Fitting a minibinder to the cysteine protease Prp

A phenylalanine lies among leucines on one helix of the ribosomal processing cysteine protease Prp from Oscillospiraceae, with an aspartate a turn away. Beside it runs a helix bearing alanines, valines and a tyrosine. Together they form the site for a helical minibinder of 80 residues.

The target sequence, which may be one domain of the protein: MTNIKIYRDKNKNIVKAEFDGHALFSNENDIVCAALSAVSYLTANGIENVAKVNIGYETGDGYLYFVLPRDIDEDKRKKANVLLESMYLFLTDLQKQYSDCISISDLEV

The starting binder: SPNEELYELILKYMERMWEEAGMSKESVVEFAMKIFKQIIEKLSEENAEAFKEILEAALEELAEGDEELEEEIKEFFESQ

Computed backbone of the complex, before any changes:
């Protein structure tokens, strides 16, 4: 089970994401967990390398966490939002098909 | 099947990266291959083979019609 927390500000921008489940990046995971890890990591790296937003993030055994800075200029926020909302759509679609594997919580900061 | 469902979801995600985020297809493919290598290296042999099959199919669909990208994808998965 991977527990996902998506944090949005009052404008509904995703500003923080937390993935907690020992299955992330484990060599004994099923391919569903591998796909989750791939998209989560792609999104975090895309925000830094394509949107040019410097994010704070931490990884560990079964854990991925990232947070966006508060004052992102408008062009960078737009690109980051596309990547983050694309990730969110992937996660919700994945949860619909594998509801025993994934839990998503939508939270407000 | 899990393989078909995952293929469709991963492909849709990557299509949004290039169509909506303004990334070139080349950038999406190259970036994805770097990330996928790290994940494949951590999987069991059986799961790595299943995941590689899904990923190659998705990248080949994304790169369809671009011979240079198609060859780059083929060479990447032959080395994995």
């Amino acid at each position: 089970m991977t527990n996902i927390k998506i944090y949005r500000d009052k404008n509904k921008n995703i500003v923080k994401a937390e993935f907690d489940g020992h299955a992330l990046f484990s060599n004994e995971n099923d391919i569903v967990c591998a796909a989750l890890s791939a998209v989560s990591y792609l999104t975090a790296n895309g925000i830094e390398n394509v949107a040019k937003v410097n994010i704070g993030y931490e990884t560990g055994d079964g854990y991925l966490y990232f947070v966006l800075p508060r004052d992102i200029d408008e062009d960078k926020r737009k690109k980051a939002n596309v990547l983050l909302e694309s990730m969110y759509l992937f996660l919700t679609d994945l949860q619909k098909q594998y509801s025993d594997c994934i839990s998503i919580s939508d939270l407000e900061v | 099947s899990p393989n078909e469902e995952l293929y469709e979801l991963i492909l849709k995600y990557m299509e949004r990266m290039w169509e909506e985020a303004g990334m070139s297809k080349e950038s999406v493919v190259e970036f994805a291959m770097k990330i996928f290598k790290q994940i494949i290296e951590k999987l069991s042999e059986e799961n790595a083979e299943a995941f590689k099959e899904i990923l190659e199919a998705a990248l080949e669909e994304l790169a369809e019609g671009d011979e240079e990208l198609e060859e780059e994808i083929k060479e990447f998965f032959e080395s994995q």

Every structure and outcome here is computed by a predictive model, and none is measured in an assay. Each design is made from the best one so far, called the template, and compared with it. Substitutions are always in the binder.

The first design is Pro2Met + Glu5Asp + Leu9Gln + Lys12Tyr, all in the first helix. On the target, Pro2 grazes Tyr98, Glu5 touches Gln97 and hydrogen-bonds to Tyr98, Leu9 rests on Phe90, Asp93 and Leu94, and Lys12 forms a salt bridge with Asp93. In the model, this set renders the binder far less sticky toward the target. Met2 gains a hold on Tyr98, but the hydrogen bond and salt bridge vanish, and Gln9 keeps only Phe90. A polar amide probably suits this oily patch poorly, though no substitution can be singled out.

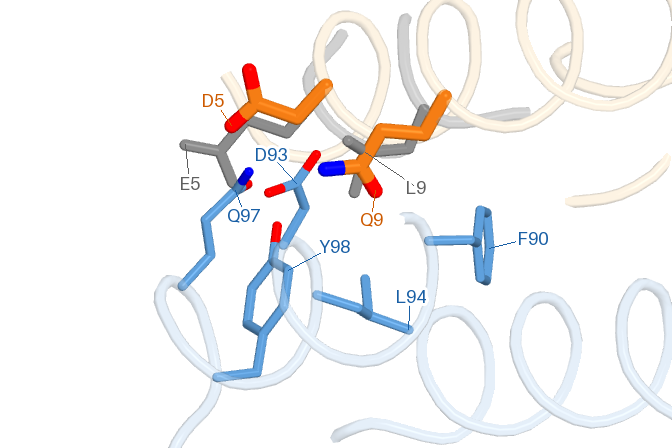
Leu9Gln and Glu5Asp near target Phe90, Asp93, Leu94, Gln97 and Tyr98, with old side chains gray, new ones orange and target residues blue. The close-ups each come from a single predicted structure, whose polar contacts are dashed; the discussion ignores those that don't recur across predictions.

Leu6Ile alters a first-helix leucine that lies against target Ile31, Val32 and Ala35. Predicted affinity after the substitution: essentially unchanged. Isoleucine keeps the first two partners and gives up the alanine, a loss this template apparently tolerates. Leucine stays.

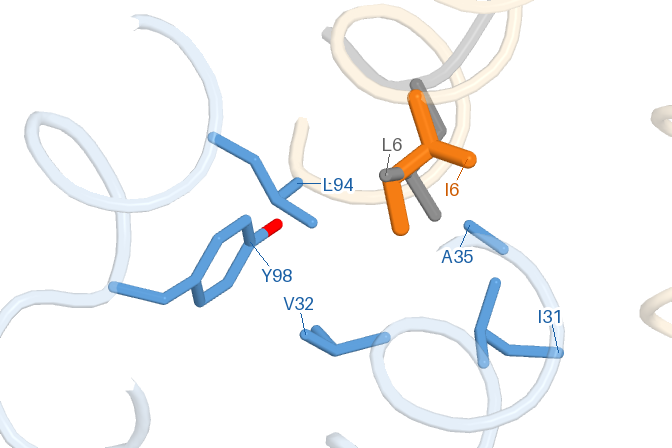
Leu6Ile beside target Ile31, Val32 and Ala35.

Ile35Ala shortens a second-helix side chain that leans on target Tyr41 and Leu42. The thing to know about it is that it greatly strengthens the predicted interaction. The alanine meets target Ala38 and Tyr41. Elsewhere, binder Tyr13 gains a hydrogen bond to the backbone of target Val39, and binder Met23 reaches target Leu83, although a few other contacts lapse. The smaller residue probably lets the helices settle closer. This design becomes the template.

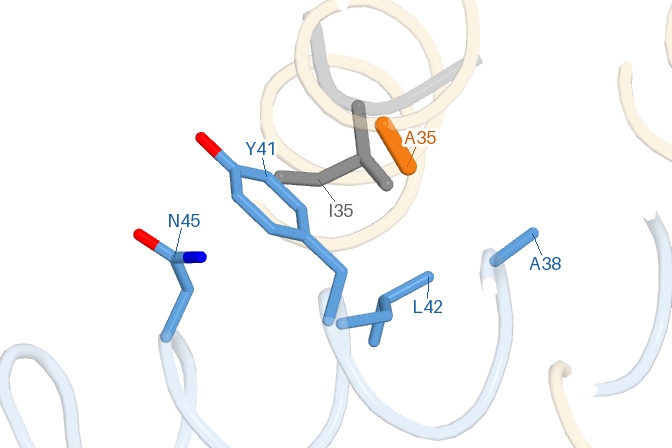
Ile35Ala beside target Ala38, Tyr41 and Leu42.

Leu6Ile returns on the new template, where the leucine touches target Ile31 and Ala35. Here it renders the modelled binder less sticky. Isoleucine trades target Ala35 for Val32, and binder Ile10 also loses that alanine. A branch next to the backbone may be harder to accommodate in the adjusted fit, a reminder that a substitution's effect depends on its background.

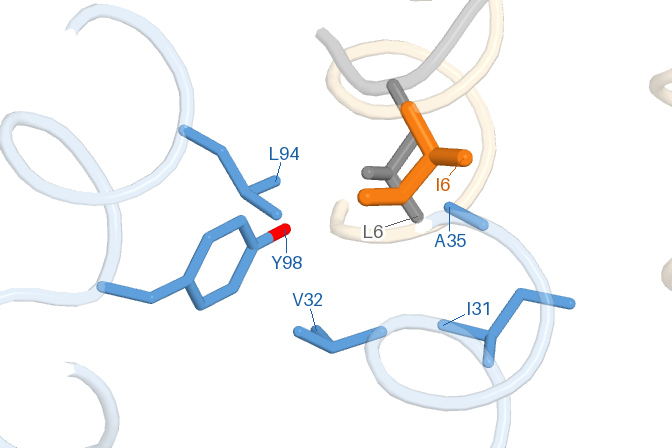
Leu6Ile on the Ile35Ala template, beside target Ile31, Val32 and Ala35.

Ile10Trp + Gly22Ala + Phe31Tyr + Phe51Ala spans all three helices and a loop. On the target, Ile10 touches Ala35, Gly22 brushes Val50, Phe31 lies on Asn45 and Asn49, and Phe51 covers Ile31, Ala34, Ala35 and Ala38. Expected affinity after these substitutions: much reduced. Trp10 spreads across the site as far as target Phe90, and Tyr31 adds target Val50, while Ala22 and Ala51 make little contact. The tryptophan may wedge the surfaces apart, or the missing phenyl ring at position 51 may leave a hollow.

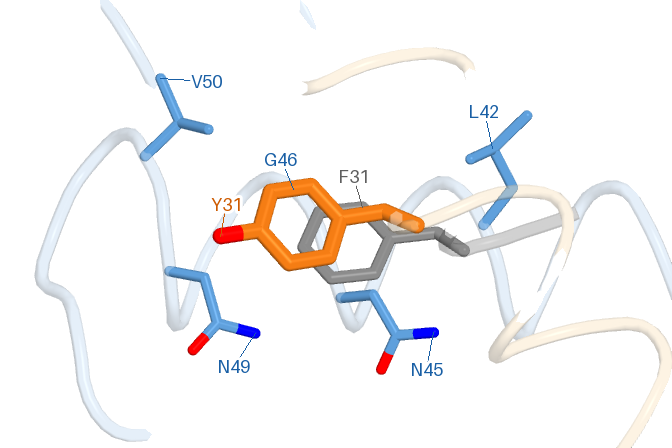
Phe31Tyr beside target Asn45, Asn49 and Val50.

In Glu5Asp + Ile10Leu + Arg16Glu + Gly22Asn, the outgoing residues touch target Gln97, Ala35, Leu89 and, faintly, Val50, respectively. The set is predicted to weaken the interaction. Asp5 keeps its partner and Leu10 adds target Phe90, but Asn22 has no lasting contact and Glu16 only skims target Ser86 and Leu89. Losing the arginine's packing is one plausible cause.

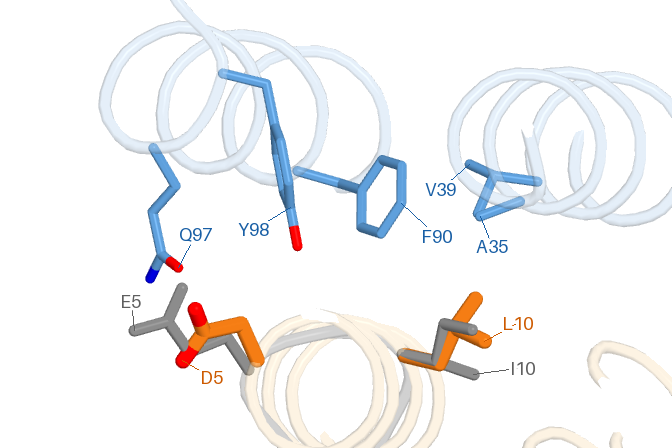
Ile10Leu and Glu5Asp near target Ala35, Phe90 and Gln97.

Ile39Val trims a second-helix residue seated on target Ala34, Ser37 and Ala38. By prediction, it leaves the binder less sticky. Valine keeps these partners and adds target Tyr41, but the binder's Ala35 slips off target Ala38. Such small target residues probably need the fuller isoleucine to fill the space above them.

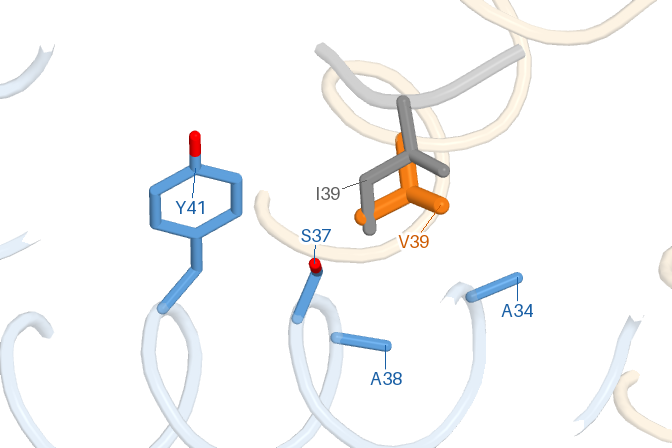
Ile39Val beside target Ala34, Ser37, Ala38 and Tyr41.

Pro2Glu replaces a proline at the start of the first helix, whose backbone hydrogen-bonds to target Tyr98. Computed affinity after the substitution: reduced. Glutamate keeps the bond and also lies against the tyrosine, so the local contacts do not explain the decline.

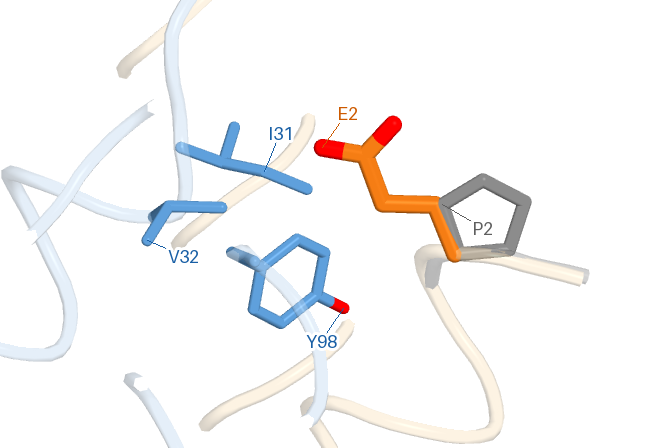
Pro2Glu near target Ile31, Val32 and Tyr98.

Glu5Gln + Glu20Lys + Phe31Ala + Asn47Gly follows. On the target, Glu5 touches Gln97, Phe31 lies on Asn45 and Asn49, and Glu20 and Asn47 graze Val82 and Asp30, respectively. Together the substitutions leave the predicted interaction about as it is. Ala31 still meets target Asn45, now with a backbone hydrogen bond, and binder Met23 takes over target Asn49. The ring at position 31 seems dispensable in this company, but the template stands.

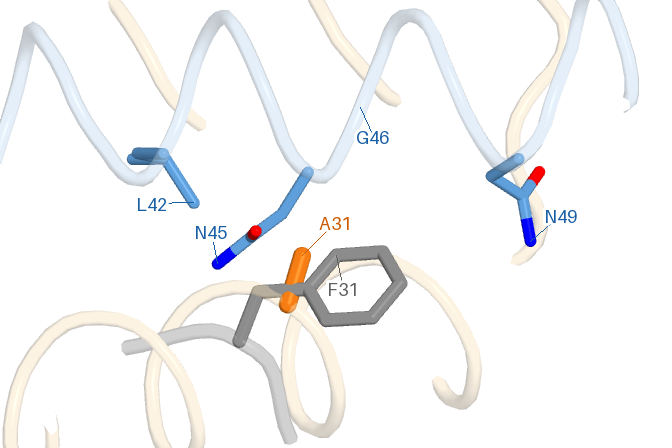
Phe31Ala beside target Asn45 and Asn49.

Arg16Lys exchanges one positive side chain for another where the first helix rests on target Leu89. It renders the modelled binder far less sticky. Lysine lies on target Ser86 instead, and binder Tyr13 loses its bond to the backbone of target Val39. Charge alone is evidently insufficient, and arginine's reach and flat guanidinium group may be what matter.

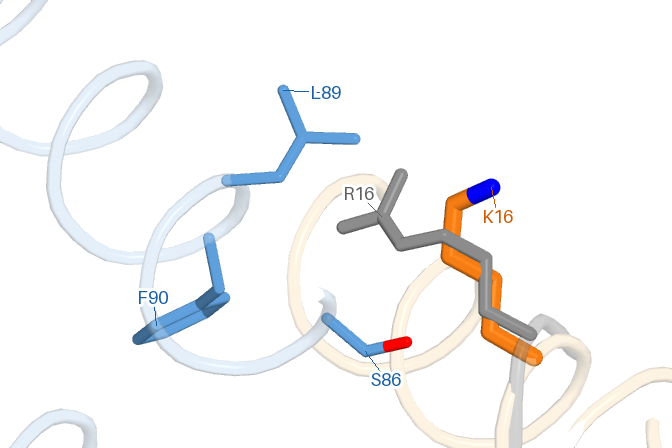
Arg16Lys beside target Ser86, Leu89 and Phe90.

In Arg16Thr + Met17Val + Met23Trp + Ile39Leu, all the outgoing residues face the target. Arg16 touches Leu89, Met17 touches Leu42 and Leu83, the loop residue Met23 spans Leu42, Gly46, Val50 and Leu83, and Ile39 covers Ala34, Ser37 and Ala38. Predicted affinity after these substitutions: sharply reduced. The model cannot place this binder reliably, so there are no new contacts from which to read a cause.

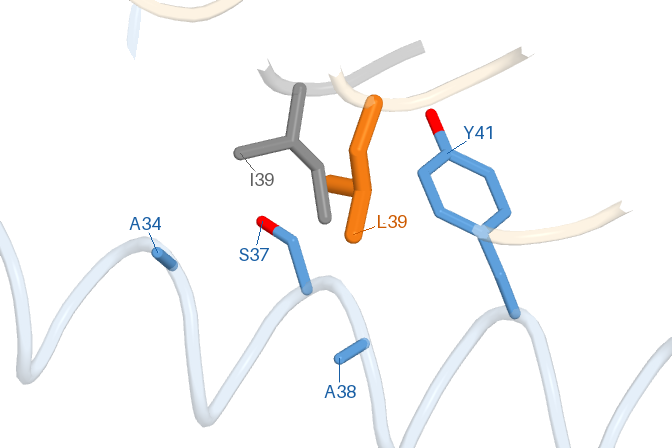
Ile39Leu shown with target Ala34, Ser37, Ala38 and Tyr41.

Gln38Trp puts a large ring on the second helix, where glutamine touches target Tyr41. The thing to know is that it leaves the computed interaction much the same. Tryptophan keeps the tyrosine and extends to target Thr59. This position probably lies at an open rim, where bulk neither clashes nor helps. The glutamine remains.

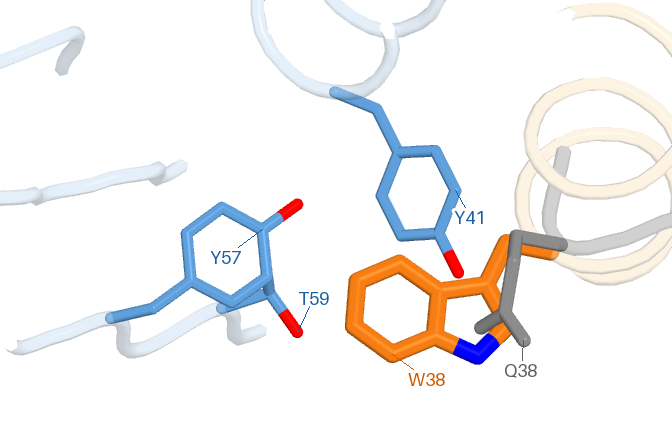
Gln38Trp near target Tyr41, Tyr57 and Thr59.

Phe51Tyr adds a hydroxyl to the third-helix ring covering target Ile31, Ala34, Ala35 and Ala38. In the model, it makes the binder far less sticky. The tyrosine retains only target Ala34 and Ala38. A hydroxyl is costly to bury without a hydrogen-bond partner, and it probably displaces the ring on this nonpolar surface.

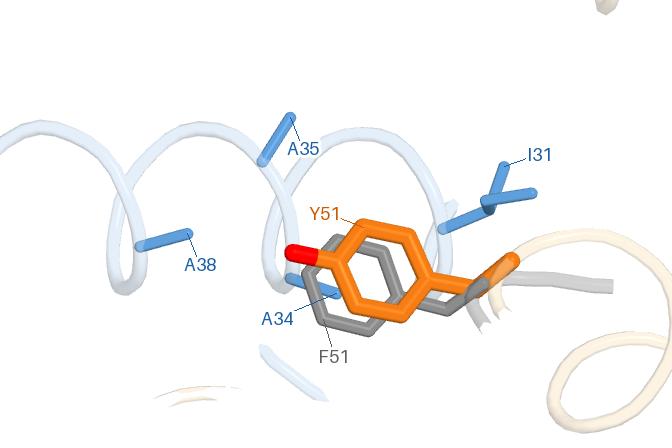
Phe51Tyr beside target Ile31, Ala34, Ala35 and Ala38.

Asn3Leu changes a residue near the binder's amino terminus that just brushes target Ile31. Expected affinity after the substitution: greatly reduced. Leucine does settle on that isoleucine, but binder Ile10, Met23 and Ala35 each lose a target contact. The new packing may pull the binder askew, or asparagine may help stabilize the start of the helix.

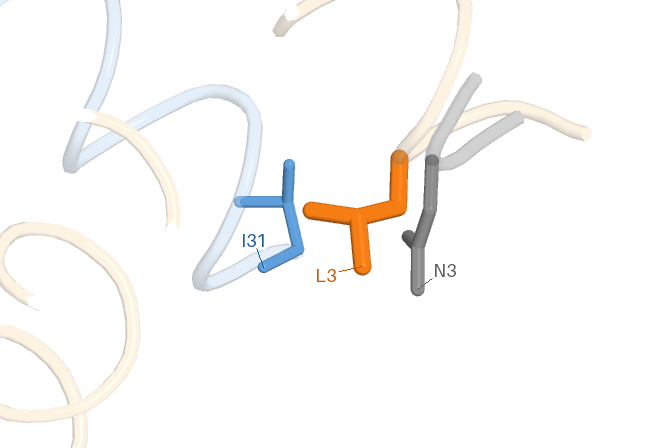
Asn3Leu beside target Ile31.

Arg16Asp places a short acid where arginine lies on target Leu89. It markedly weakens the predicted interaction. Aspartate scarcely reaches target Ser86, and binder Tyr13 loses its bonds to the backbone of target Val39 and Thr43. As with lysine, giving up Leu89 seems to unsettle the neighboring tyrosine.

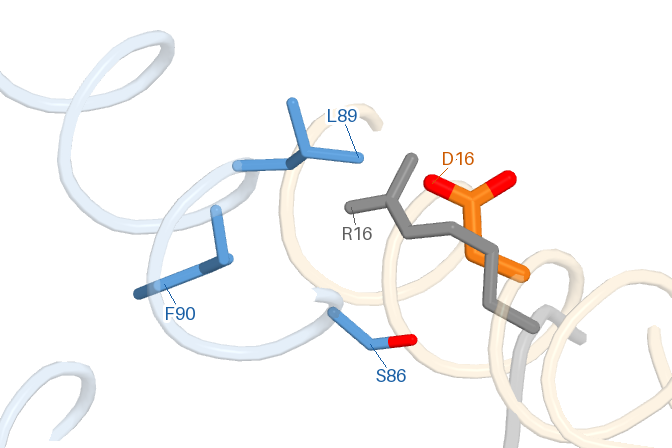
Arg16Asp near target Ser86, Leu89 and Phe90.

Leu9Arg + Ile10Val + Ala35Phe + Ile39Phe alters the middle of the interface. On the target, Leu9 touches Phe90, Asp93 and Leu94, Ile10 touches Ala35, the binder's Ala35 meets Ala38 and Tyr41, and Ile39 covers Ala34, Ser37 and Ala38. The set renders the binder far less sticky by prediction, and no dependable arrangement of the complex emerges. A charge on an oily patch and rings in tight spaces are plausible but unproven causes.

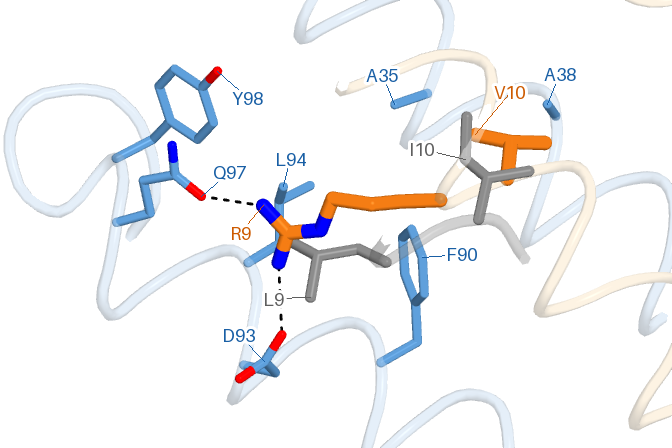
Leu9Arg and Ile10Val shown with target Ala35, Phe90, Asp93 and Leu94.

Met17Leu + Lys34Arg + Gln38Ile + Asn47Asp involves all three helices. On the target, Met17 touches Leu42 and Leu83, Lys34 grazes Tyr41, Gln38 rests on that same ring, and Asn47 brushes Asp30. Predicted affinity after these substitutions: improved. Arg34 and Ile38 both lie against target Tyr41, Asp47 meets target Ile31, and Leu17 keeps only target Leu42. Fuller coverage of the tyrosine may account for the gain, though the credit belongs to the set. All four pass into the new template.

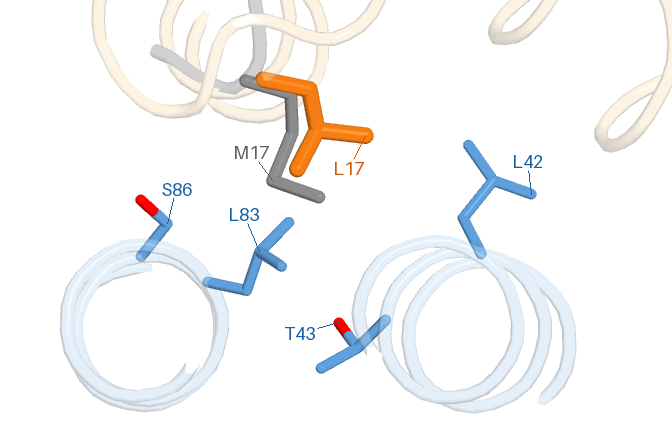
Met17Leu beside target Leu42, Thr43, Leu83 and Ser86.

Glu45Pro changes a residue at the start of the third helix with no lasting target contact. It leaves the modelled interaction essentially alone. Proline likewise stays clear of the target, and a helix's first turn usually tolerates it. The template is retained.

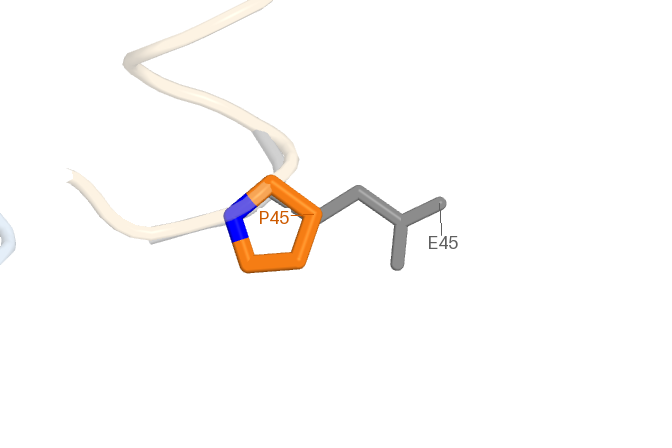
Glu45Pro, with no target residue close enough to be drawn.

The best design overall is Met17Leu + Lys34Arg + Ile35Ala + Gln38Ile + Asn47Asp. It is predicted to bind far better than the starting binder, with a confidently modelled interface.

Its sequence: SPNEELYELILKYMERLWEEAGMSKESVVEFAMRAFKIIIEKLSEEDAEAFKEILEAALEELAEGDEELEEEIKEFFESQ

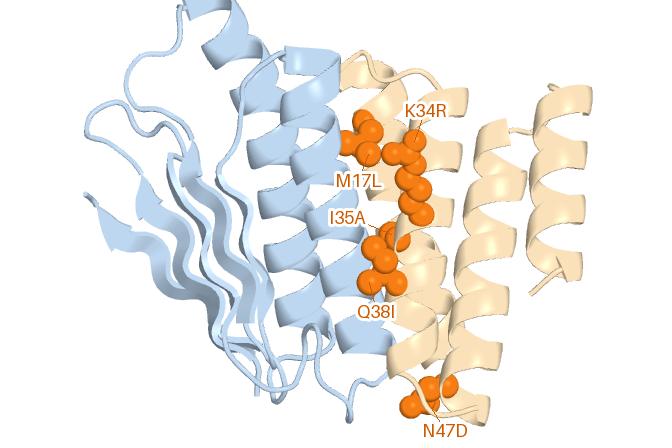
The whole final complex, with the target pale blue, the binder pale orange and side chains that differ from the start as orange spheres.

The predictions favor a close, mostly nonpolar fit to this target. On the binder's first helix, that means Leu6 against target Ile31 and Ala35, Leu9 on target Phe90 and Leu94, and arginine at position 16 on target Leu89. Binder Tyr13, hydrogen-bonded to target Val39 and Thr43, and Lys12, paired with target Asp93, supply polar contacts, though neither is tested alone. On the other helices, the predictions favor a small alanine at position 35, isoleucine at 39 and phenylalanine at 51, over the target's alanine-rich stretch. Arg34 and Ile38 against target Tyr41, with Leu17 and Asp47, are favored as a group, while binder positions 38 and 45, and perhaps 31, allow some latitude.

The predictions disfavor bulk at binder position 35, a shorter residue at 39, a hydroxyl at 51, lysine or an acid at 16, and the replacement of Pro2 by glutamate or Asn3 by leucine. They reward a well-seated binder more than an added contact.